# Reading a Nanobody Interface on an S4 Domain, Mutation by Mutation

The surface at issue is a strand edge beside a short helix. In the starting model, the nanobody lies along target residues His67 to Val71, where backbone hydrogen bonds join the two chains, and ends near Arg72. It also reaches Gln20 and Ala21 on the helix and Ala23 in the loop that follows. The patch is mixed: Phe69, Ile70 and Val71 are greasy, Gln20 is polar, and Arg68 and Arg72 carry positive charge.

The target is an S4 domain-containing protein from Pectobacterium; S4 domains are small folds best known for binding RNA. Every structure and every binding outcome below is computed, not measured.

Target sequence: MGGYCWSVRKPLTLIDFCSQALADMSRSELRRLIRSGAVRVNTHKETDERAMINPEPGMLLWLGKHHRFIVR

Starting nanobody, the first parent sequence: QVQLQESGGGLVQAGGSLRLSCAASGSIFNVIKMGWYRQAPGKQRELVAAITSGGTTNYANSVKGRFTISRDNAANTVYLQMNSLKPEDTAVYYCNVILREPSGIYGIYWGQGTQVTVSS

Folding the sequences together gives this model.
Amino acid sequence: MGGYCWSVRKPLTLIDFCSQALADMSRSELRRLIRSGAVRVNTHKETDERAMINPEPGMLLWLGKHHRFIVR
Amino acid sequence: QVQLQESGGGLVQAGGSLRLSCAASGSIFNVIKMGWYRQAPGKQRELVAAITSGGTTNYANSVKGRFTISRDNAANTVYLQMNSLKPEDTAVYYCNVILREPSGIYGIYWGQGTQVTVSS
């Protein structure tokens, strides 16, 4: 009943997590971003689209220079 | 600061219909995307449907033609009309909202989940 946010799931691949965050970008474009080093999870660049990501409250996703997402 | 209010789940016979709702309220600059994911016991969470602020929709293949996602822009509310329900649609359905907070960061919010049970 409260307004809380929670990730309900086991880890998922970086590409799947990014696809959830940016519905208007193709998976091919997301792969290019990931492989080029334009994606960070918290403070670390992640270039492997299959890296397993465990979304927890407070986790940051950086997509390029201009998009910063936070899991709430 | 941001609250999601989910409703509309329950028990229904196969072939029946349900409508899920999720309303976002609080400190919101604008909503980017809203949608629904579901998770059945022992299975991975999967996308069911999503809709962007511009109205672009995306559906899982398993629900195309049976489920319709829509939104009320003024109320920051998303709906999932589920028709021709099957036992394999049984799952907890989670509202997902991506929104811009007044600070400019994009927040990813999840609802607490609503059980949908389809009996044969």

Numbering runs sequentially along each chain, not by an antibody scheme. The loops CDR1, CDR2 and CDR3 supply most of the binder's contacts. Each variant is compared with the parent sequence of the moment.

## p.Lys33Ser with p.Met34Arg

Both positions are in CDR1. The binder's Lys33 side chain hydrogen-bonds to the backbone of target Gln20 and rests against Ala23, while Met34 has no steady contact. Is p.Lys33Ser with p.Met34Arg expected to increase the affinity of the binder for the target?

Yes, a large increase is expected, and this variant becomes the parent sequence. Ser33 now hydrogen-bonds to Gln20, and Arg34 grazes the same residue. The whole pose shifts: the binder's Tyr37 gains a hydrogen bond to Gln20 and contact with Leu12, and Gln44 meets Met52. These extra contacts probably contribute, but the mutations arrive together, so neither can be credited alone.

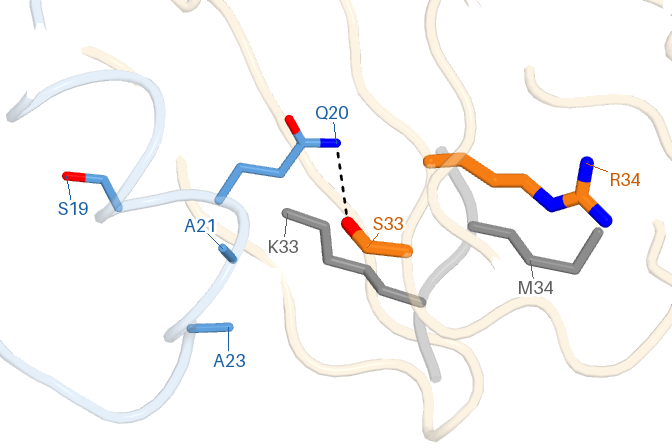
Close-up of p.Lys33Ser and p.Met34Arg near target Ser19, Gln20, Ala21 and Ala23, with the old side chains gray, the new ones orange and the target's residues blue. Dashes in these pictures mark polar contacts in a single prediction; the discussion ignores those that don't recur across predictions.

## p.Asn58Thr

Asn58, in CDR2, lies lightly against target Ser19 and Gln20. Up, down, or flat: where is predicted binding after p.Asn58Thr?

Down, by a plain margin, so the parent sequence stays. Thr58 makes equally light contact, now with Ser19 and Ala23, and the binder's Leu47 picks up contact with Gln20. Threonine lacks asparagine's amide group, which may matter beside polar Ser19 and Gln20.

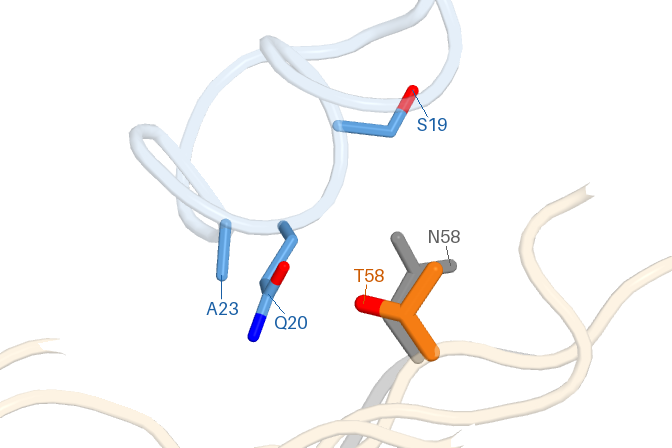
Close-up of p.Asn58Thr near target Ser19, Gln20 and Ala23.

## p.Ile105Val

Ile105 belongs to CDR3, the loop that runs along the target's strand. Its side chain touches Arg68, Phe69 and Ile70. Does p.Ile105Val help or hurt predicted binding?

It hurts, plainly, and the parent sequence is unchanged. Val105 still meets Arg68 and Ile70 but loses Phe69. Valine is the smaller side chain, so the likely cost is lost greasy contact.

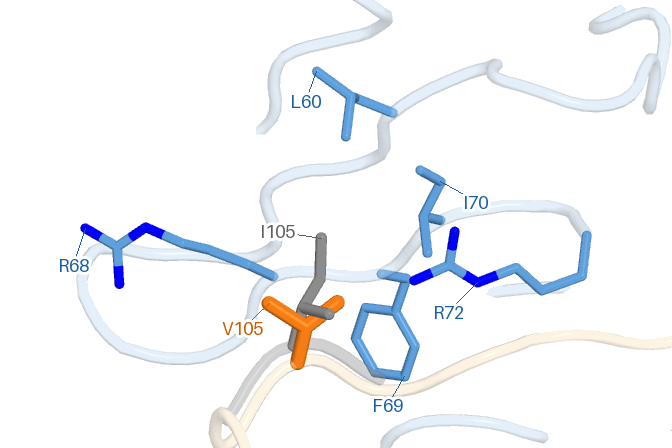
Close-up of p.Ile105Val near target Leu60, Arg68, Phe69, Ile70 and Arg72.

## p.Thr52Ser

Thr52 sits in CDR2 and only grazes target Ala23. Could you give your best estimate of whether p.Thr52Ser strengthens, weakens or preserves binding to the target?

It strengthens binding, by this computed estimate, and clearly enough that Ser52 joins the parent sequence. Ser52 itself still only skims Ala23. The visible change is at a neighbor: the binder's Thr56 now rests against Ala23. Serine is smaller than threonine, and the room it frees may allow this, though the contacts offer only a partial explanation.

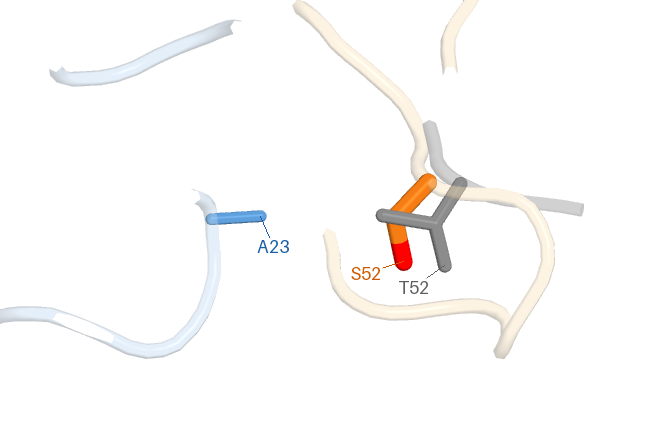
Close-up of p.Thr52Ser near target Ala23.

## p.Glu101Leu with p.Ile105Met

Both residues are in CDR3. Glu101 forms a salt bridge with target Arg72, and Ile105 touches Arg68, Phe69 and Ile70. Is the p.Glu101Leu, p.Ile105Met variant predicted to be worse at binding than the parent sequence?

Yes, far worse, and the parent sequence stands. Leu101 has only slight contact with Ile70 and Arg72, and Met105 keeps Arg68 and Ile70 but not Phe69. Leucine has no charge to offer Arg72, so the lost salt bridge is a likely cause. The share owed to Met105 cannot be separated.

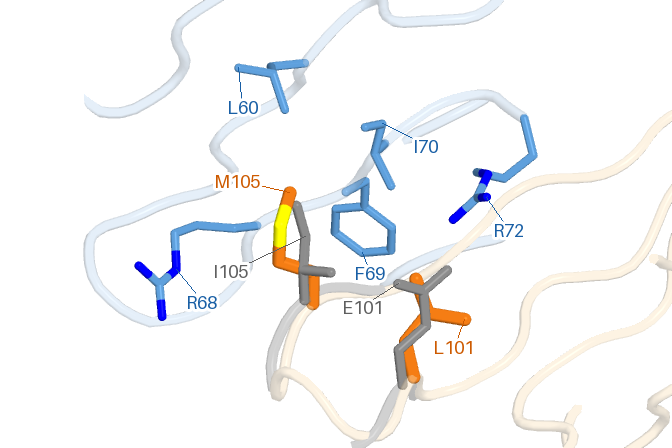
Close-up of p.Glu101Leu and p.Ile105Met near target Leu60, Arg68, Phe69, Ile70 and Arg72.

## p.Arg34Leu

Arg34, in CDR1, makes slight contact with target Gln20. Explain how p.Arg34Leu is expected to change binding to the target.

It erodes binding, by a plain predicted margin; Arg34 stays in the parent sequence. Leu34 still grazes Gln20, but the surroundings rearrange. The binder's Ser33 now bonds to the backbone of Gln20 rather than its side chain, and Tyr37 and Leu47 press on that residue. Thr56 loses Ala23, and Trp110 loses Pro55. Leucine is greasy and uncharged, which probably suits polar Gln20 less well.

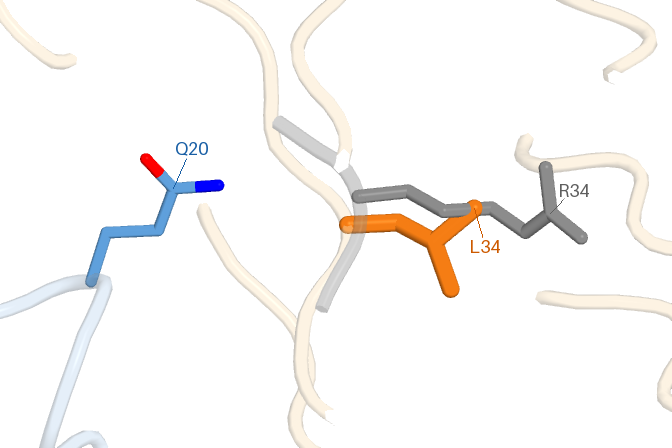
Close-up of p.Arg34Leu near target Gln20.

## p.Asn96Glu with p.Tyr106Trp

These positions lie toward opposite ends of CDR3. Asn96 hydrogen-bonds to target Gln20. Tyr106 leans on His67 and Phe69, and its backbone pairs with Arg68 and Ile70. Is p.Asn96Glu with p.Tyr106Trp expected to increase the affinity of the binder for the target?

No; a large decrease is expected, and the parent sequence remains. The model gives no trustworthy placement for this variant, so there are no new contacts to interpret. Glutamate brings a negative charge and tryptophan brings extra bulk. Either could disturb the fit, and the pair does not show which does.

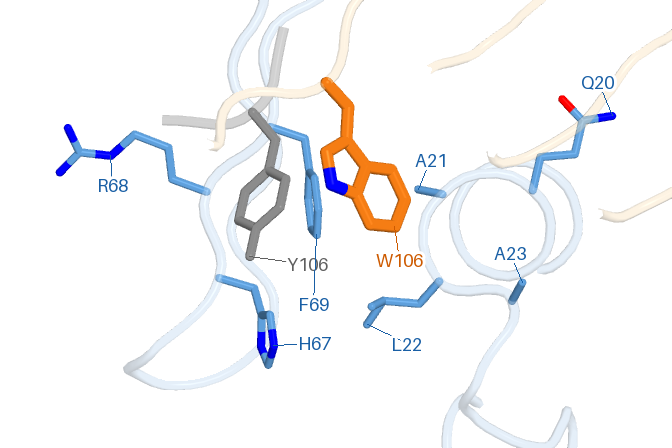
Close-up of p.Tyr106Trp near target Gln20, Ala21, Leu22, Ala23, His67, Arg68 and Phe69.

## p.Ile108Val

Ile108, late in CDR3, sits among target Phe17, Phe69, Ile70 and Val71, and its backbone pairs with Ile70 and Arg72. Up, down, or flat: where is predicted binding after p.Ile108Val?

Flat. The parent sequence keeps Ile108. Val108 reproduces every one of those contacts, backbone pairing included. Both side chains are branched and greasy, so this pocket probably tolerates the slightly smaller one.

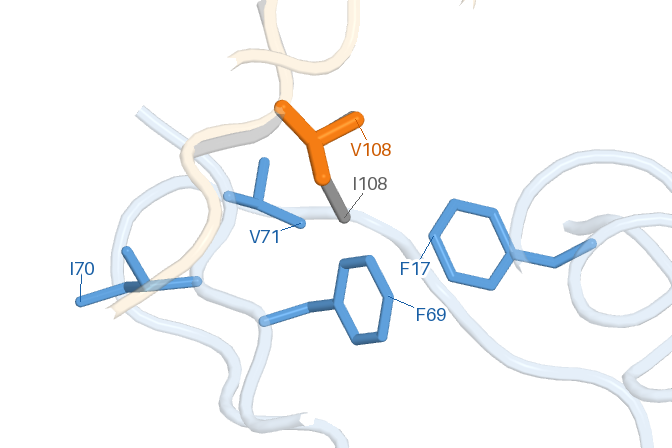
Close-up of p.Ile108Val near target Phe17, Phe69, Ile70 and Val71.

## p.Thr56Lys with p.Tyr106Thr

Thr56, in CDR2, touches target Ala23 and hydrogen-bonds to Asp24. Tyr106, in CDR3, leans on His67 and Phe69 while its backbone pairs with Arg68 and Ile70. Does p.Thr56Lys with p.Tyr106Thr help or hurt predicted binding?

It hurts, plainly, so the parent sequence holds. Lys56 looks well placed: it keeps Ala23, bonds to that residue's backbone and forms a salt bridge with Asp24. Thr106, however, loses His67 and the backbone pairing with Arg68, and the binder's Ile105 loses Arg68 and Phe69. The missing aromatic ring probably costs more than the new charge pair returns, though the two mutations are not tested apart here.

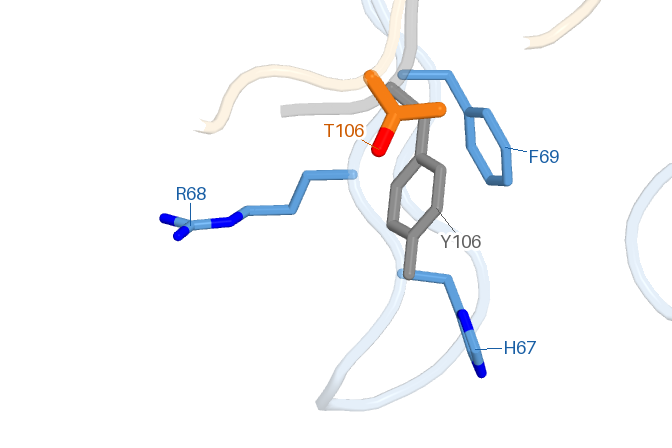
Close-up of p.Tyr106Thr near target His67, Arg68 and Phe69.

## p.Ile105Asp with p.Tyr106Gly

These CDR3 neighbors both face the target's strand. Ile105 touches Arg68, Phe69 and Ile70; Tyr106 covers His67 and Phe69 and pairs through its backbone with Arg68 and Ile70. Could you give your best estimate of whether p.Ile105Asp with p.Tyr106Gly strengthens, weakens or preserves binding to the target?

It weakens binding, by this computed estimate, and plainly; the parent sequence is retained. Asp105 gains a salt bridge with Arg68 but gives up Phe69 and Ile70. Gly106 keeps the backbone pairing and no side-chain contact. The new charge pair probably fails to repay the greasy and aromatic surface removed, with the two losses inseparable.

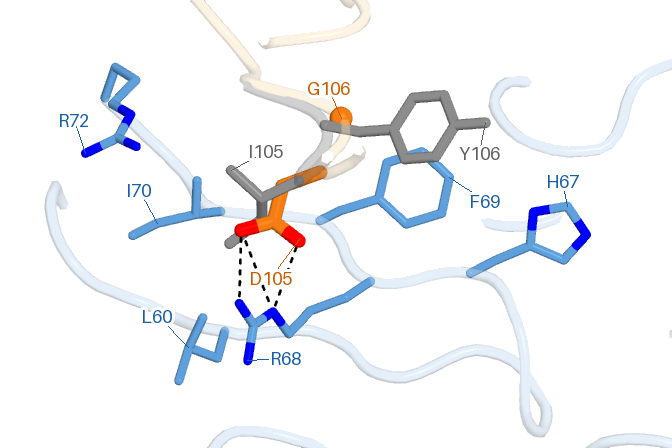
Close-up of p.Ile105Asp and p.Tyr106Gly near target Leu60, His67, Arg68, Phe69, Ile70 and Arg72.

## p.Tyr106Lys

Here position 106 changes alone. The parent's Tyr106 rests on target His67 and Phe69, with backbone pairing to Arg68 and Ile70. Is the p.Tyr106Lys variant predicted to be worse at binding than the parent sequence?

Yes, far worse; Tyr106 stays. Yet Lys106 keeps the backbone pairing and contact with Phe69, and even hydrogen-bonds to His67. Elsewhere, the binder's Trp110 loses Pro55. The contact list alone does not account for so large a drop, but lysine lacks an aromatic ring and adds positive charge close to Arg68, a likely handicap.

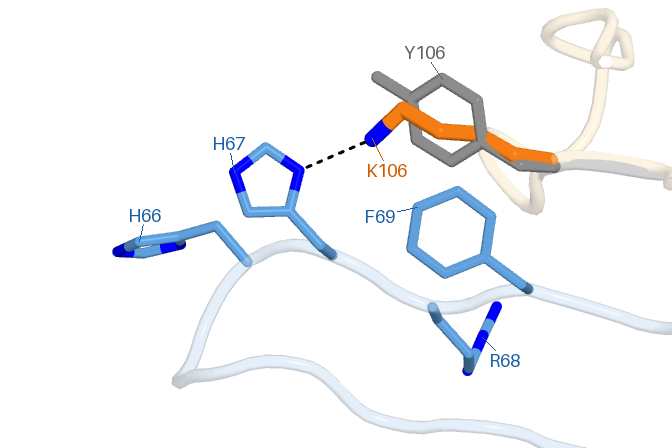
Close-up of p.Tyr106Lys near target His66, His67, Arg68 and Phe69.

## p.Ile108Leu with p.Tyr109Met

Both residues are at the end of CDR3. Ile108 nestles among target Phe17, Phe69, Ile70 and Val71 and pairs by backbone with Ile70 and Arg72; Tyr109 lies against Arg72. Explain how p.Ile108Leu with p.Tyr109Met is expected to change binding to the target.

It erodes binding, by a large predicted margin, and the parent sequence stays in place. The pose moves: Leu108 now touches Trp6, and Met109 touches Tyr4 and Trp6. The backbone pairing at 108 is gone, as is the binder's Arg45 pairing with Pro11, and Arg45 comes near the like-charged Lys10. Losing the original strand contacts probably explains the drop, but which mutation displaces the binder is unclear.

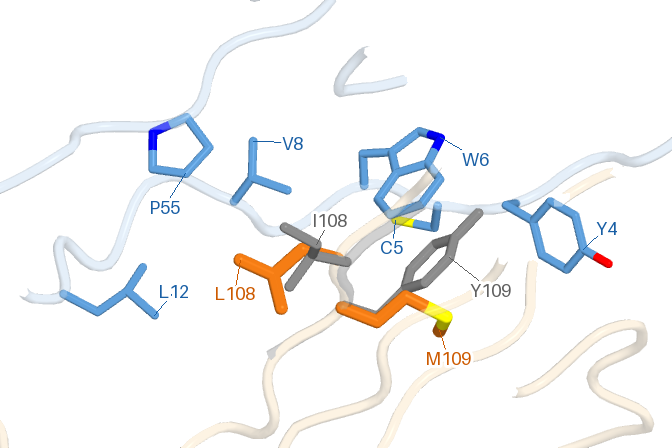
Close-up of p.Ile108Leu and p.Tyr109Met near target Tyr4, Cys5, Trp6, Val8, Leu12 and Pro55, with the old binder laid onto the new pose.

## p.Asn58Asp

In the current parent sequence, the side chain of Asn58 in CDR2 hydrogen-bonds to the backbone of target Ser19. Is p.Asn58Asp expected to increase the affinity of the binder for the target?

No; a plain decrease is expected, and Asn58 is kept. Asp58 still hydrogen-bonds to Ser19, though no longer to its backbone. The mutation swaps a neutral amide for a negative charge of similar size, so the charge is the likely problem, even if the contacts do not show why.

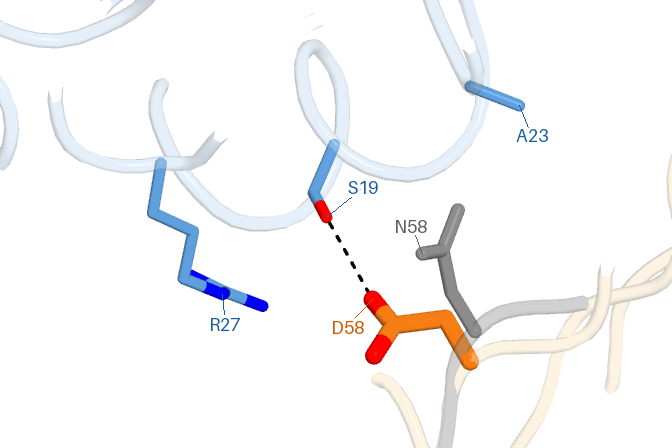
Close-up of p.Asn58Asp near target Ser19, Ala23 and Arg27.

## p.Ile108Val with p.Tyr109Phe

Ile108 fills the greasy pocket formed by target Phe17, Phe69, Ile70 and Val71, and its backbone pairs with Ile70 and Arg72. Beside it in CDR3, Tyr109 rests on Arg72. Up, down, or flat: where is predicted binding after p.Ile108Val with p.Tyr109Phe?

Up, plainly, and both mutations enter the parent sequence. The listed contacts are the same as before: Val108 keeps its pocket and pairing, and Phe109 still rests on Arg72. Since p.Ile108Val alone is predicted to be neutral, the gain points to Phe109, acting alone or with Val108. Phenylalanine keeps the ring and drops the polar hydroxyl, which may suit this spot, but the contacts do not prove it.

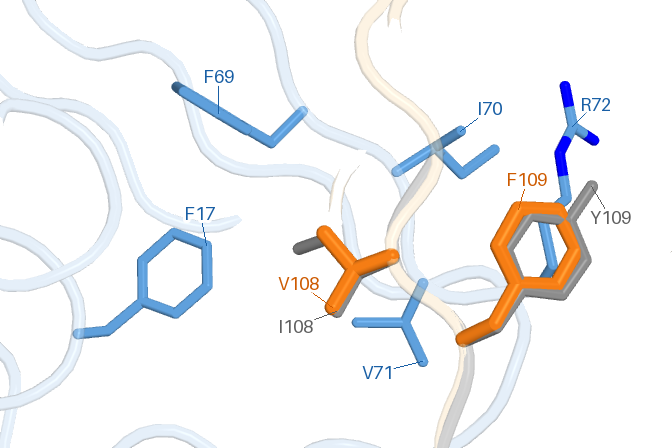
Close-up of p.Ile108Val and p.Tyr109Phe near target Phe17, Phe69, Ile70, Val71 and Arg72.

## p.Ser52Gly with p.Tyr106Lys

Ser52, in CDR2, skims target Ala23. Tyr106, in CDR3, covers His67 and Phe69, with its backbone paired to Arg68 and Ile70. Does p.Ser52Gly with p.Tyr106Lys help or hurt predicted binding?

It hurts, severely, so the parent sequence is unchanged. Gly52 still skims Ala23, but the binder's Thr56 loses that residue. Lys106 keeps its backbone pairing and Phe69 but not His67. Because p.Tyr106Lys alone is also predicted to be very damaging, the lost aromatic ring is a likely cause; what glycine adds remains unknown.

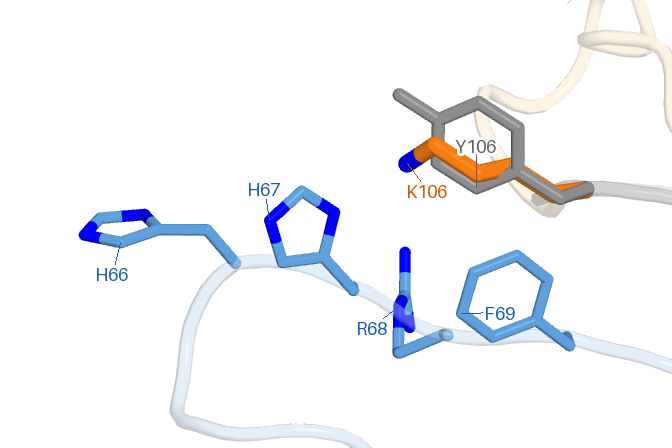
Close-up of p.Tyr106Lys near target His66, His67, Arg68 and Phe69.

## p.Asn96Asp with p.Glu101Tyr

Two polar contacts of CDR3 change at once. Asn96 hydrogen-bonds to target Gln20, and Glu101 forms a salt bridge with Arg72. Could you give your best estimate of whether p.Asn96Asp with p.Glu101Tyr strengthens, weakens or preserves binding to the target?

It weakens binding, by this computed estimate, and by a large margin; the parent sequence stays. The predicted placement is too uncertain for new contacts to be read. Tyrosine cannot replace glutamate's negative charge opposite Arg72, which probably hurts, while the effect of Asp96 is not isolated.

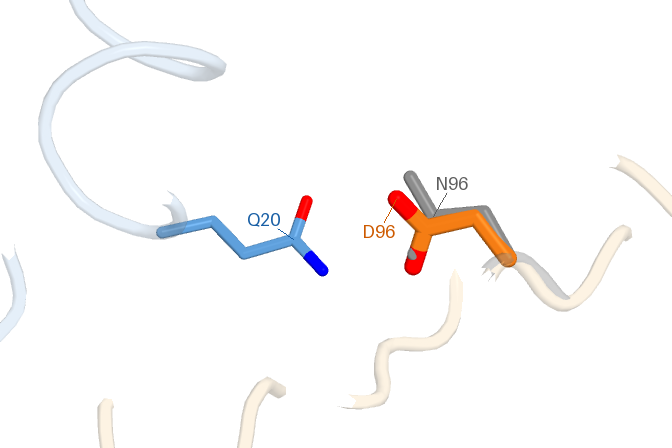
Close-up of p.Asn96Asp near target Gln20, with the variant laid onto the earlier design's pose.

## p.Ser33Asn with p.Ile98Tyr

Ser33, in CDR1, hydrogen-bonds to target Gln20. Ile98, in CDR3, fits among Phe17, Gln20, Ala21 and Phe69. Is the p.Ser33Asn, p.Ile98Tyr variant predicted to be worse at binding than the parent sequence?

Yes, far worse, and the parent sequence is kept. Again the model settles on no reliable pose, so the new contacts are unknown. Tyrosine is much larger than isoleucine and probably overfills a snug site, but Asn33 may share the blame.

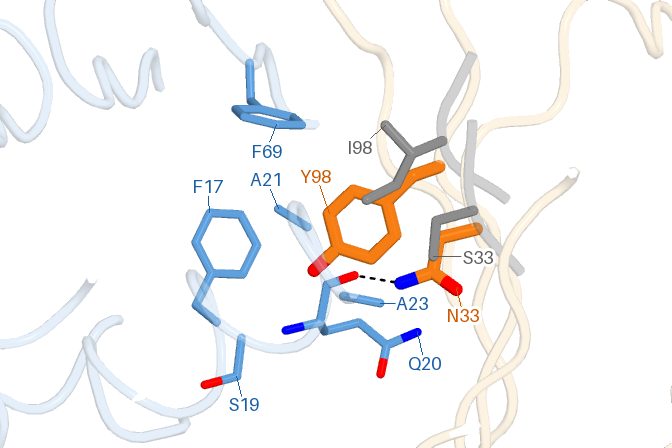
Close-up of p.Ser33Asn and p.Ile98Tyr near target Phe17, Ser19, Gln20, Ala21, Ala23 and Phe69.

## p.Thr56Glu with p.Asn58Leu

Both positions are in CDR2. Thr56 rests against target Ala23, and Asn58 lightly meets Ser19 and Gln20. Explain how p.Thr56Glu with p.Asn58Leu is expected to change binding to the target.

It erodes binding, by a large predicted margin; the parent sequence survives intact. No dependable pose emerges, so the reason must come from chemistry alone. Glu56 would bring negative charge near Asp24, and Leu58 would put a greasy side chain beside polar residues. Either is a plausible fault, and the pair leaves them tangled.

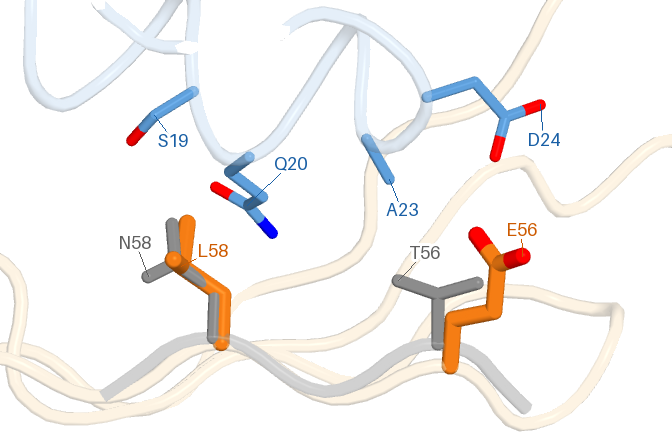
Close-up of p.Thr56Glu and p.Asn58Leu near target Ser19, Gln20, Ala23 and Asp24, with the variant laid onto the earlier design's pose.

## The Final Design

The best design overall is the parent sequence established by p.Ile108Val with p.Tyr109Phe. It differs from the start by p.Lys33Ser, p.Met34Arg, p.Thr52Ser, p.Ile108Val and p.Tyr109Phe, and is predicted to bind far better than the start.

Final nanobody sequence: QVQLQESGGGLVQAGGSLRLSCAASGSIFNVISRGWYRQAPGKQRELVAAISSGGTTNYANSVKGRFTISRDNAANTVYLQMNSLKPEDTAVYYCNVILREPSGIYGVFWGQGTQVTVSS

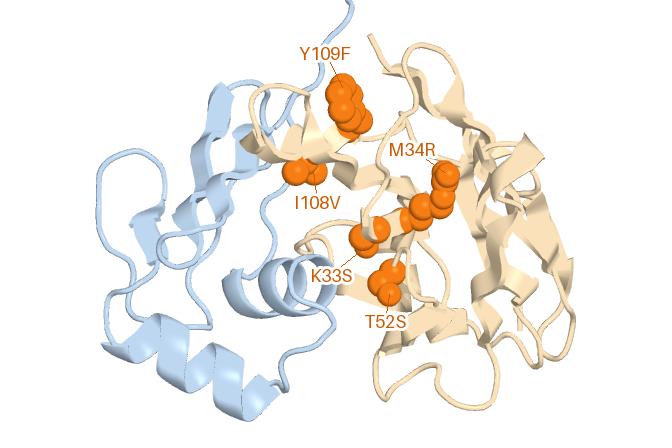
The whole final complex, with the target pale blue, the binder pale orange and the side chains that differ from the start shown as orange spheres.

## What This Target Wants from a Binder

The predictions favor a CDR3 that pairs with the target's strand and covers it with greasy and aromatic side chains. At 105, isoleucine is preferred: valine alone is predicted to be weaker, and methionine and aspartate appear only in losing pairs. At 106, tyrosine is favored. Lysine alone is predicted to be very damaging, and tryptophan, threonine and glycine all fall in weaker pairs. Backbone pairing there is not enough by itself. Position 108 accepts isoleucine or valine, and phenylalanine at 109 looks good beside Val108.

Around Gln20, the favored side chains are small or polar: Ser33, Arg34 and Asn96, with compact Ile98 alongside. Only the preference for Arg34 over leucine is tested singly. In CDR2, the predictions favor Ser52 over threonine, and Asn58 over threonine or aspartate. Thr56 is the safe choice near Ala23 and Asp24, although its alternatives are tested only in pairs.

Opposite Arg72, a negative charge at 101 is favored, since both variants without Glu101 are predicted to be far weaker, each with a second mutation present. The main things to avoid are trading greasy or aromatic cover on the strand for charge, placing oversized side chains in snug sites, and judging a variant by its contact list alone: Lys106 keeps many contacts and is still predicted to bind far worse.